User: The target is a DUF4286 family protein from Gammaproteobacteria: MKSGKKTQTAYLIAFTNPLPGKEDEYNQWYDKVHLKEVVAIDGFISGRRFKLAPHQMGGAEHQYRYMVMYEVESGKSKTIIEKLVATMPGMRIDPVVDLAESPNFLVESIGDRYLK

The starting design is a 94-residue minibinder: NEEEKEEEKEFLYSILDALSKGGEKLRKYSDGDEYFKSYVIYLKFGMKVIVKIFNDDELREYLEKMKGSKDYDEVMEIYEKFKELAIEKINKLK

Structure prediction before any mutation:
Amino acid sequence: MKSGKKTQTAYLIAFTNPLPGKEDEYNQWYDKVHLKEVVAIDGFISGRRFKLAPHQMGGAEHQYRYMVMYEVESGKSKTIIEKLVATMPGMRIDPVVDLAESPNFLVESIGDRYLK
Amino acid sequence: NEEEKEEEKEFLYSILDALSKGGEKLRKYSDGDEYFKSYVIYLKFGMKVIVKIFNDDELREYLEKMKGSKDYDEVMEIYEKFKELAIEKINKLK
């Protein structure tokens, strides 16, 4: 089994919206400040931002326009959470983002990646 | 087992310690400052970690009390009561 799972992956996935009227400022702050500050935390490997695509599958309501995926070290969810919470007070958090009730998920890979 | 229980307690205590230190840093912002409001939300983010693990209505109620405009003294009063209750629940983990 180990040979089929040589590289384990884990992600912290977060959804946020800009505050009303602050979308440009939110994107500038996220791109130039926040992404870099989070990725610099021990246990974070990389980060990439996404915007909700203009067309969606049916189903659940789409309440968030922006998402970020941070690749993090696999098997270290407690450490990742500890480091993030400990670092937050020192981060630059501009008043441009709506953080109330923002969903976030820490996920671990299971099984092998299937390729077409 | 006892080792996994102790690791969980240590994790939860480390979260509370980080929140307490973060809360003390709030005092450098003016109460009406938009940055103060942003950092209160980050304090709530850490409180949510604990609320989700216990899924406890009393802890959730304190988290709810942080909604709206609060000054430093009000935020810290609510947080300290949340912390006291959280410590009690951590000590009772099975």

Where do they meet?

Advisor: The binder's first two helices cover a hydrophobic target patch that includes Ile81, Val85, Met88, Pro89, Ile93 and Leu99, bordered by the charged Lys78, Glu82 and Glu101. All structures and binding outcomes here are computed, not measured. Each round mutates the reference, meaning the best binder so far.

User: Binder Phe11 rests against target Lys78, Ile81 and Glu82, and binder Glu34 against target Pro95. Is the F11L, E34L variant predicted to bind more tightly?

Advisor: No, far less tightly, and it has no reliable pose. Leucine may cover too little of the surface under the ring, though E34L could also be responsible.

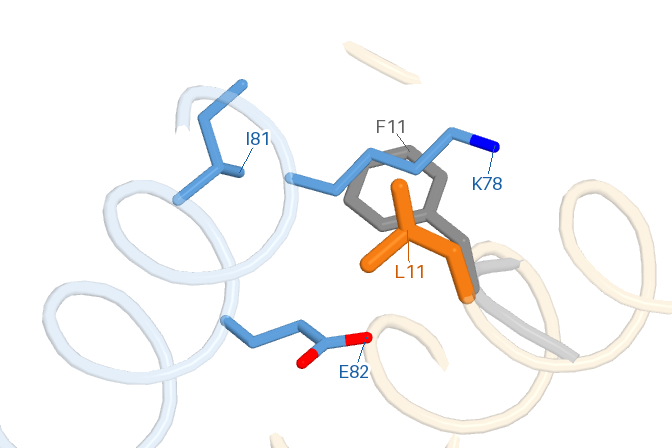
F11L overlaid on the earlier pose near target Lys78, Ile81 and Glu82, with the old side chain gray, the new orange and the target blue. The close-ups each come from a single predicted structure, whose polar contacts are dashed; the description keeps to bonds found in a majority of the models.

User: Binder Glu7 grazes target Lys78, while binder Glu8 forms a salt bridge with it. What do E7Q and E8Y do to binding?

Advisor: Predicted binding becomes much weaker, and the binder's placement is uncertain. Removing both negative charges probably leaves that lysine without a partner.

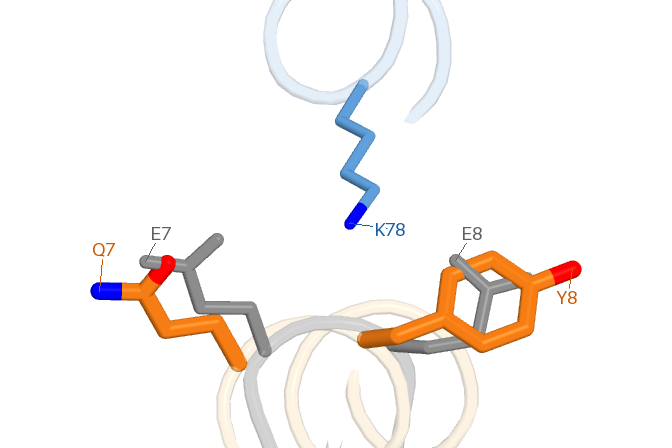
E7Q and E8Y overlaid on the earlier pose beside target Lys78.

User: Binder Ala18 touches target Val85 and Ala86. Binder Tyr39 contacts target Pro89, Met91 and Ile93, hydrogen-bonding to the Met91 backbone. After A18R and Y39F, does binding go down?

Advisor: Yes, it is predicted to drop sharply, with no dependable pose. Arginine's bulk or the missing tyrosine hydroxyl could be the cause.

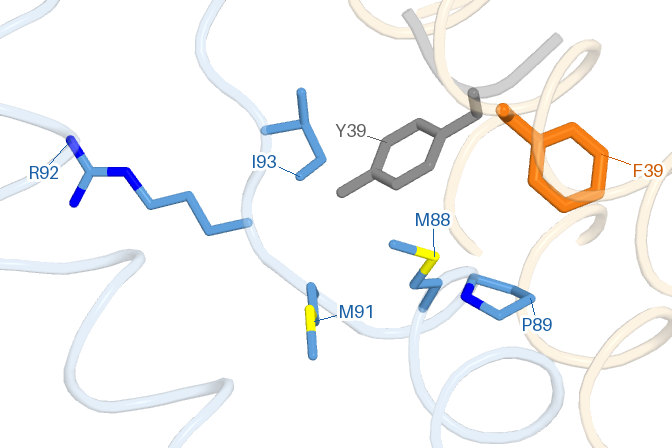
Y39F near target Pro89, Met91 and Ile93.

User: Binder Leu19 lies against target Val85, and binder Ser38 against target Ile93. Evaluate L19M with S38N: better, worse or equivalent?

Advisor: Equivalent in the prediction, so the reference stays. Both new residues only brush those partners. Binder Phe45 gains target Val85, while binder Tyr39 and Tyr42 lose target Ile93 and Leu99 respectively. The changes may roughly cancel.

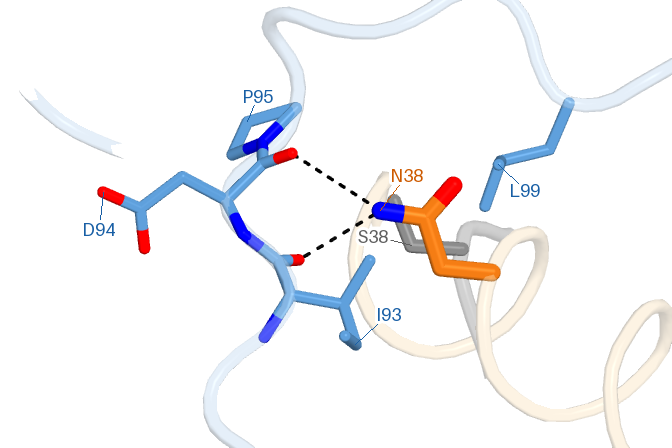
S38N near target Ile93, Asp94 and Pro95.

User: Binder Glu8 pairs with target Lys78, and binder Ile15 nestles among target Ile81, Glu82 and Val85. Does the E8D, I15V variant lose affinity?

Advisor: Yes, predicted affinity is lost, and no clear pose emerges. Both mutations keep the chemistry but remove a carbon, suggesting that reach matters at one or both positions.

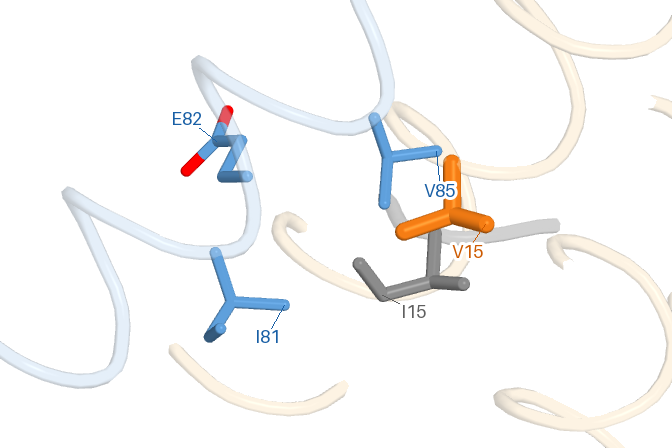
I15V beside target Ile81, Glu82 and Val85.

User: Binder Ala18 sits on target Val85 and Ala86, while binder Lys70, in a loop, has no lasting target contact. Following A18N and K70S, how does the binder compare with the reference?

Advisor: It is predicted to bind better, and both mutations carry forward. Binder Asn18 touches the same residues as the alanine, and Ser70 remains unengaged, so the contacts do not explain the gain.

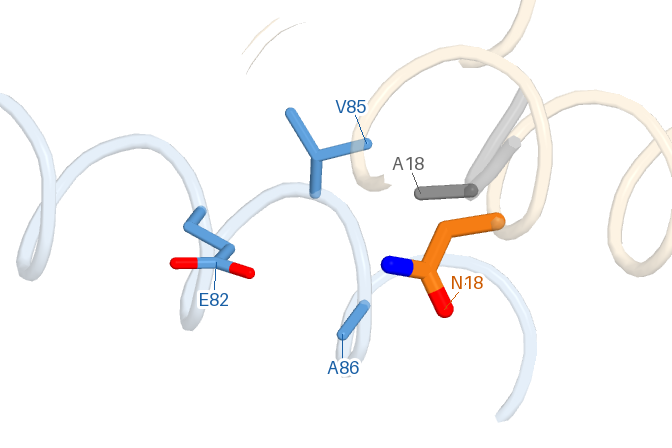
A18N near target Glu82, Val85 and Ala86.

User: Binder Phe11 covers target Lys78, Ile81 and Glu82, and binder Ser38 meets target Ile93. Does the F11W, S38V variant bind more tightly?

Advisor: No, far less tightly in the prediction, with no trustworthy pose. Tryptophan may be too large here, and valine is poorly suited to helices. Either could contribute.

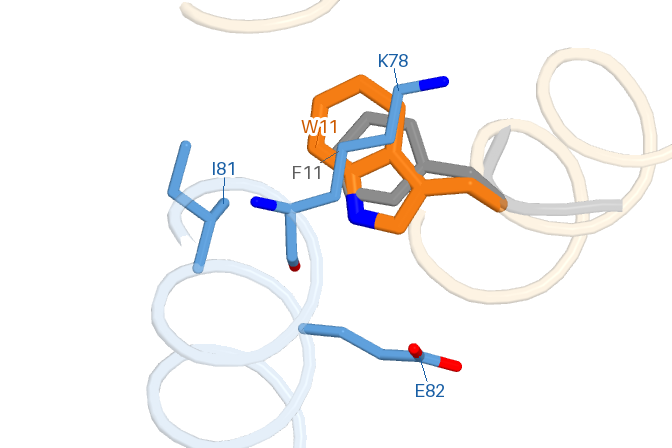
F11W overlaid on the earlier pose near target Lys78, Ile81 and Glu82.

User: Binder Phe36 makes no stable target contact, whereas binder Tyr42 lies against target Met88, Ile93 and Leu99. What consequence do F36Y and Y42L have?

Advisor: Modelled binding becomes much weaker, and the pose is unresolved. Losing a ring from the middle of the patch is a plausible cause, although F36Y might disturb the binder's own packing.

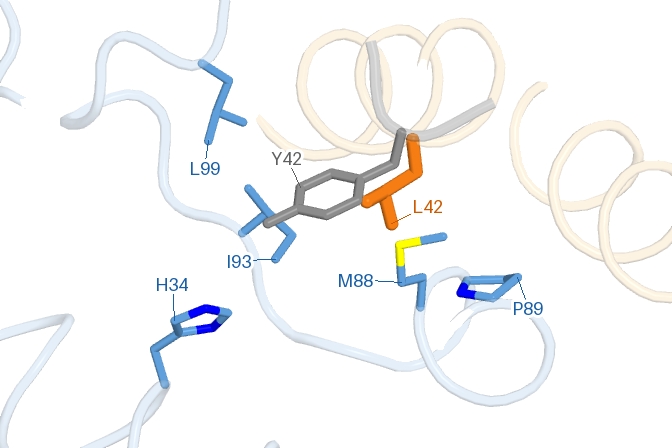
Y42L overlaid on the earlier pose near target Met88, Ile93 and Leu99.

User: Binder Tyr35 contacts target Ile93, Asp94 and Pro95, with a hydrogen bond to Asp94. Binder Ser38 also touches that isoleucine. After Y35K and S38N, does binding fall?

Advisor: No, predicted binding rises, and this becomes the reference. Binder Lys35 has no steady partner, and Asn38 just grazes target Ile93. Binder Tyr39 loses its hold on target Ile93 and its hydrogen bond to Met91. Meanwhile, binder Leu26 reaches target Pro89, and binder Tyr42 meets target Val85 and hydrogen-bonds to its backbone. Releasing the target's loop may let the binder settle against the helical part of the site.

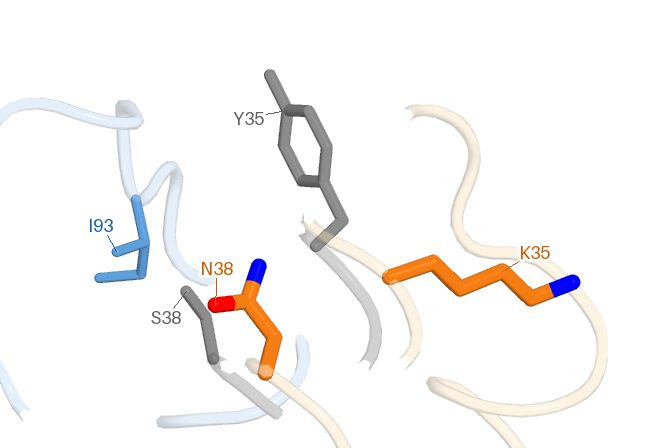
Y35K and S38N near target Ile93, with the old binder overlaid on the new pose.

User: Binder Ile15 contacts target Ile81, Glu82 and Val85, and binder Val49 also meets target Ile81. Is the I15T, V49L variant better, worse or equivalent?

Advisor: A far worse binder by prediction, without a credible pose. Threonine brings a hydroxyl into a largely hydrophobic contact, and leucine may fit poorly in valine's space.

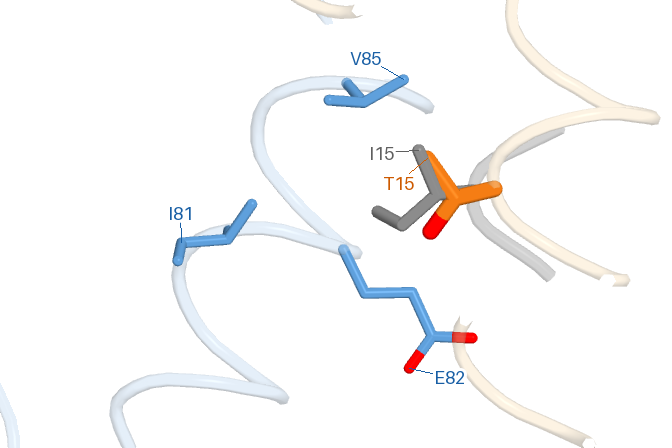
I15T overlaid on the earlier pose near target Ile81, Glu82 and Val85.

User: Binder Lys35 has no regular target partner, and binder Val49 rests on target Ile81. Does the K35G, V49L variant lose affinity?

Advisor: Yes, much of its predicted affinity. Binder Gly35 stays unengaged, Leu49 only skims target Ile81, and binder Ile15 loses target Ile81 and Glu82. Leucine may disrupt the neighbouring packing, or glycine may loosen the second helix.

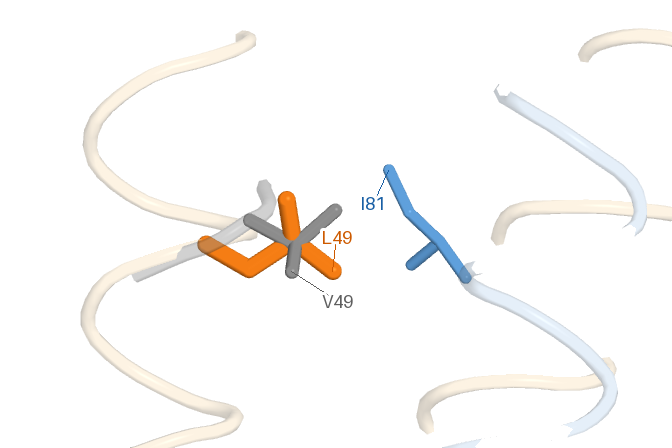
V49L beside target Ile81.

User: Binder Ser14 touches and hydrogen-bonds to target Glu82, and binder Leu26 contacts target Pro89. Following S14G and L26I, how does binding compare?

Advisor: It is computed to be far worse than the reference's. Binder Ile26 keeps target Pro89 and binder Tyr29 gains target Gly90, but binder Gly14 holds nothing. The lost hydrogen bond and glycine's flexibility are likely contributors, though S14G is not tested alone.

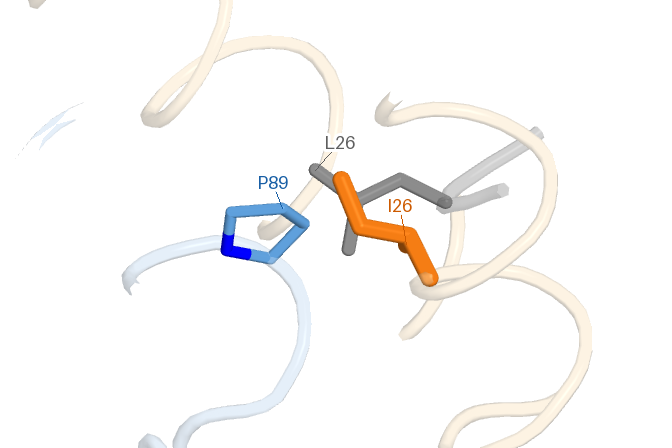
L26I beside target Pro89.

User: Binder Leu19 now only brushes target Val85. Binder Tyr42 bonds to that valine's backbone and covers target Val85, Met88 and Pro89. Does the L19Y, Y42V variant bind more tightly?

Advisor: No, it is expected to bind far less tightly, and the pose shifts. Binder Tyr19 takes over the backbone bond and the contacts with target Val85 and Pro89, while binder Val42 keeps only target Met88. Among other changes, binder Ile15 loses target Ile81 and Glu82. A tyrosine supplied from the other helix apparently cannot substitute.

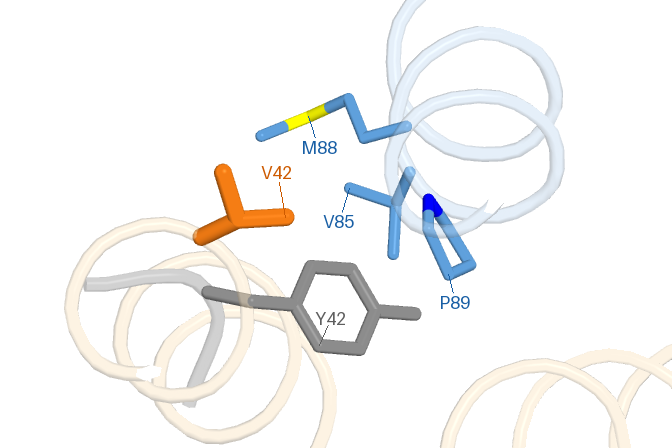
Y42V near target Val85, Met88 and Pro89.

User: Binder Glu34 touches target Pro95, and binder Tyr42 spans target Val85, Met88 and Pro89. What effect do E34L and Y42S have?

Advisor: Predicted binding becomes much weaker. Binder Leu34 grazes target Ile93, and binder Ser42 keeps target Met88 and Pro89 but loses Val85. The bond from binder Ser14 to target Glu82 also goes. New contacts, including a salt bridge from binder Lys67 to target Glu101, seem unable to offset these losses.

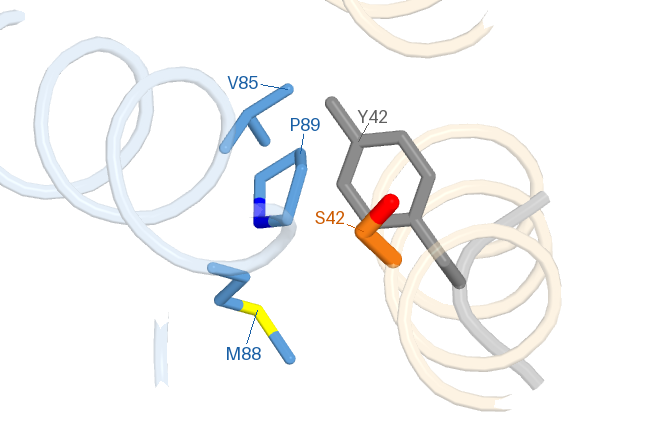
Y42S near target Val85, Met88 and Pro89.

User: Binder Glu8 pairs with target Lys78, and binder Ser14 bonds to target Glu82. After E8R and S14N, does binding go down?

Advisor: Yes, steeply in the prediction, leaving the pose in doubt. Arginine probably repels the target lysine, and asparagine may not reproduce serine's hydrogen bond.

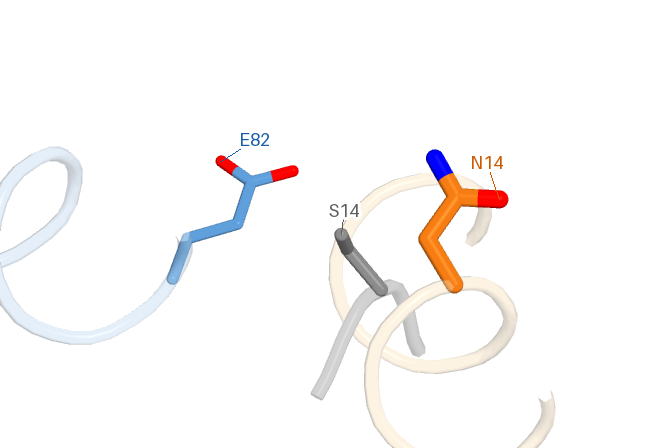
S14N beside target Glu82.

User: Binder Phe45 sits on target Leu84, Val85 and Met88, and binder Lys48 forms a salt bridge with target Glu101. Evaluate F45Y with K48R: better, worse or equivalent?

Advisor: A worse binder, as modelled. Binder Tyr45 keeps target Met88 and bonds to the Leu99 backbone, but leaves Leu84 and Val85. Binder Arg48 scarcely reaches target Glu101, and binder Tyr42 loses its backbone bond. Satisfying the new hydroxyl may pull the ring off its hydrophobic seat, while the lost salt bridge may add to the cost.

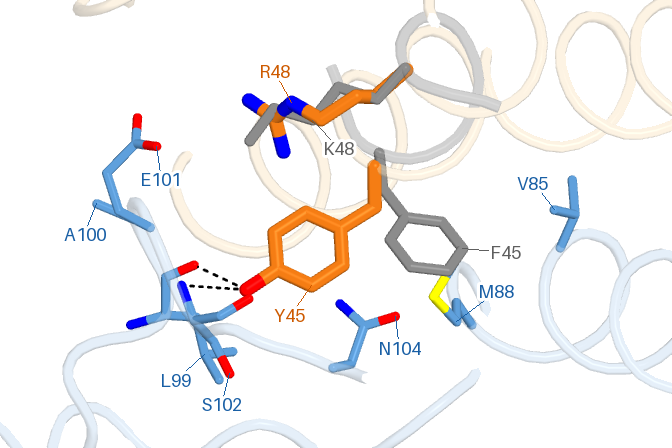
F45Y and K48R near target Val85, Met88, Leu99 and Glu101.

User: Binder Ser14 hydrogen-bonds to target Glu82, and binder Ile41 touches target Leu99. Does the S14K, I41Y variant lose affinity?

Advisor: No, it gains predicted affinity and becomes the reference. Binder Lys14 forms a salt bridge with target Glu82, binder Tyr41 covers target Met88 as well as Leu99, and binder Asn38 settles against target Ile93. Charge pairing and broader hydrophobic coverage could both help.

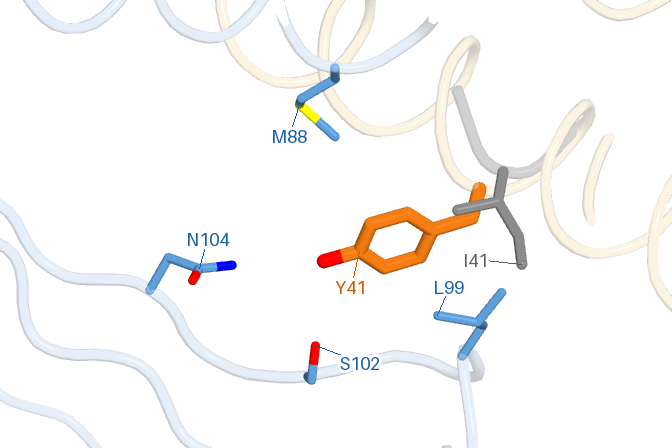
I41Y near target Met88, Leu99, Ser102 and Asn104.

User: Binder Glu8 still pairs with target Lys78, and binder Tyr41 lies across target Met88 and Leu99. Following E8K and Y41I, how does the binder compare?

Advisor: It is predicted to bind far worse than the reference, with no convincing pose. Earlier references tolerate Ile41, so repulsion between binder Lys8 and target Lys78 is the likelier cause.

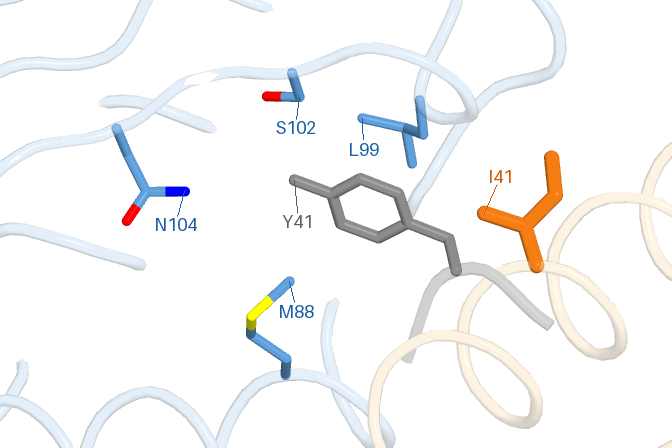
Y41I near target Met88, Leu99, Ser102 and Asn104.

User: Which design is best overall?

Advisor: The one carrying S14K, A18N, Y35K, S38N, I41Y and K70S. It is predicted to bind far better than the start, with a confidently modelled interface.

Its sequence is: NEEEKEEEKEFLYKILDNLSKGGEKLRKYSDGDEKFKNYVYYLKFGMKVIVKIFNDDELREYLEKMKGSSDYDEVMEIYEKFKELAIEKINKLK

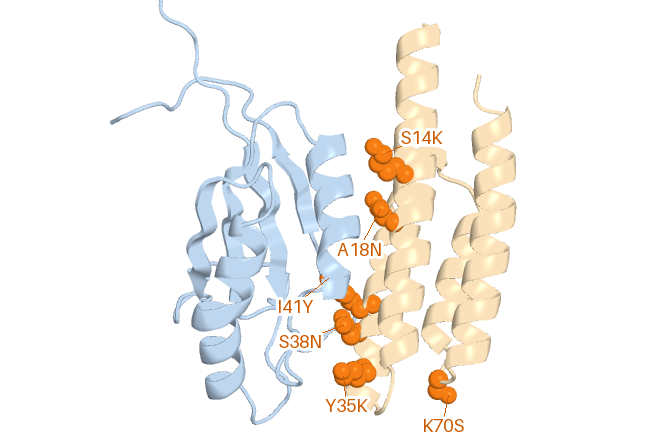
The final complex, with the target pale blue, the binder pale orange and side chains that differ from the start as orange spheres.

User: What does this target want from a binder?

Advisor: The predictions favor an aromatic centre, with binder Tyr41, Tyr42 and Phe45 around target Met88, and the Tyr42 hydroxyl available to the target's Val85 backbone. Beside it, they favor closely fitting hydrophobic side chains: binder Phe11, Ile15 and Val49 on target Ile81, binder Leu19 on target Val85, and binder Leu26 on target Pro89.

At the rim they favor opposite charges: binder Glu8 for target Lys78, binder Lys14 for target Glu82, and binder Lys44 and Lys48 for target Glu101. Binder Tyr35's grip on the target loop appears dispensable.

Because the mutations come in pairs, lessons about single positions are inferences. Still, the predictions argue against shortening, neutralizing or reversing binder Glu8, shrinking Tyr42, resizing Phe11, Ile15 or Val49, adding a hydroxyl to Phe45, or putting glycine into the interface helices.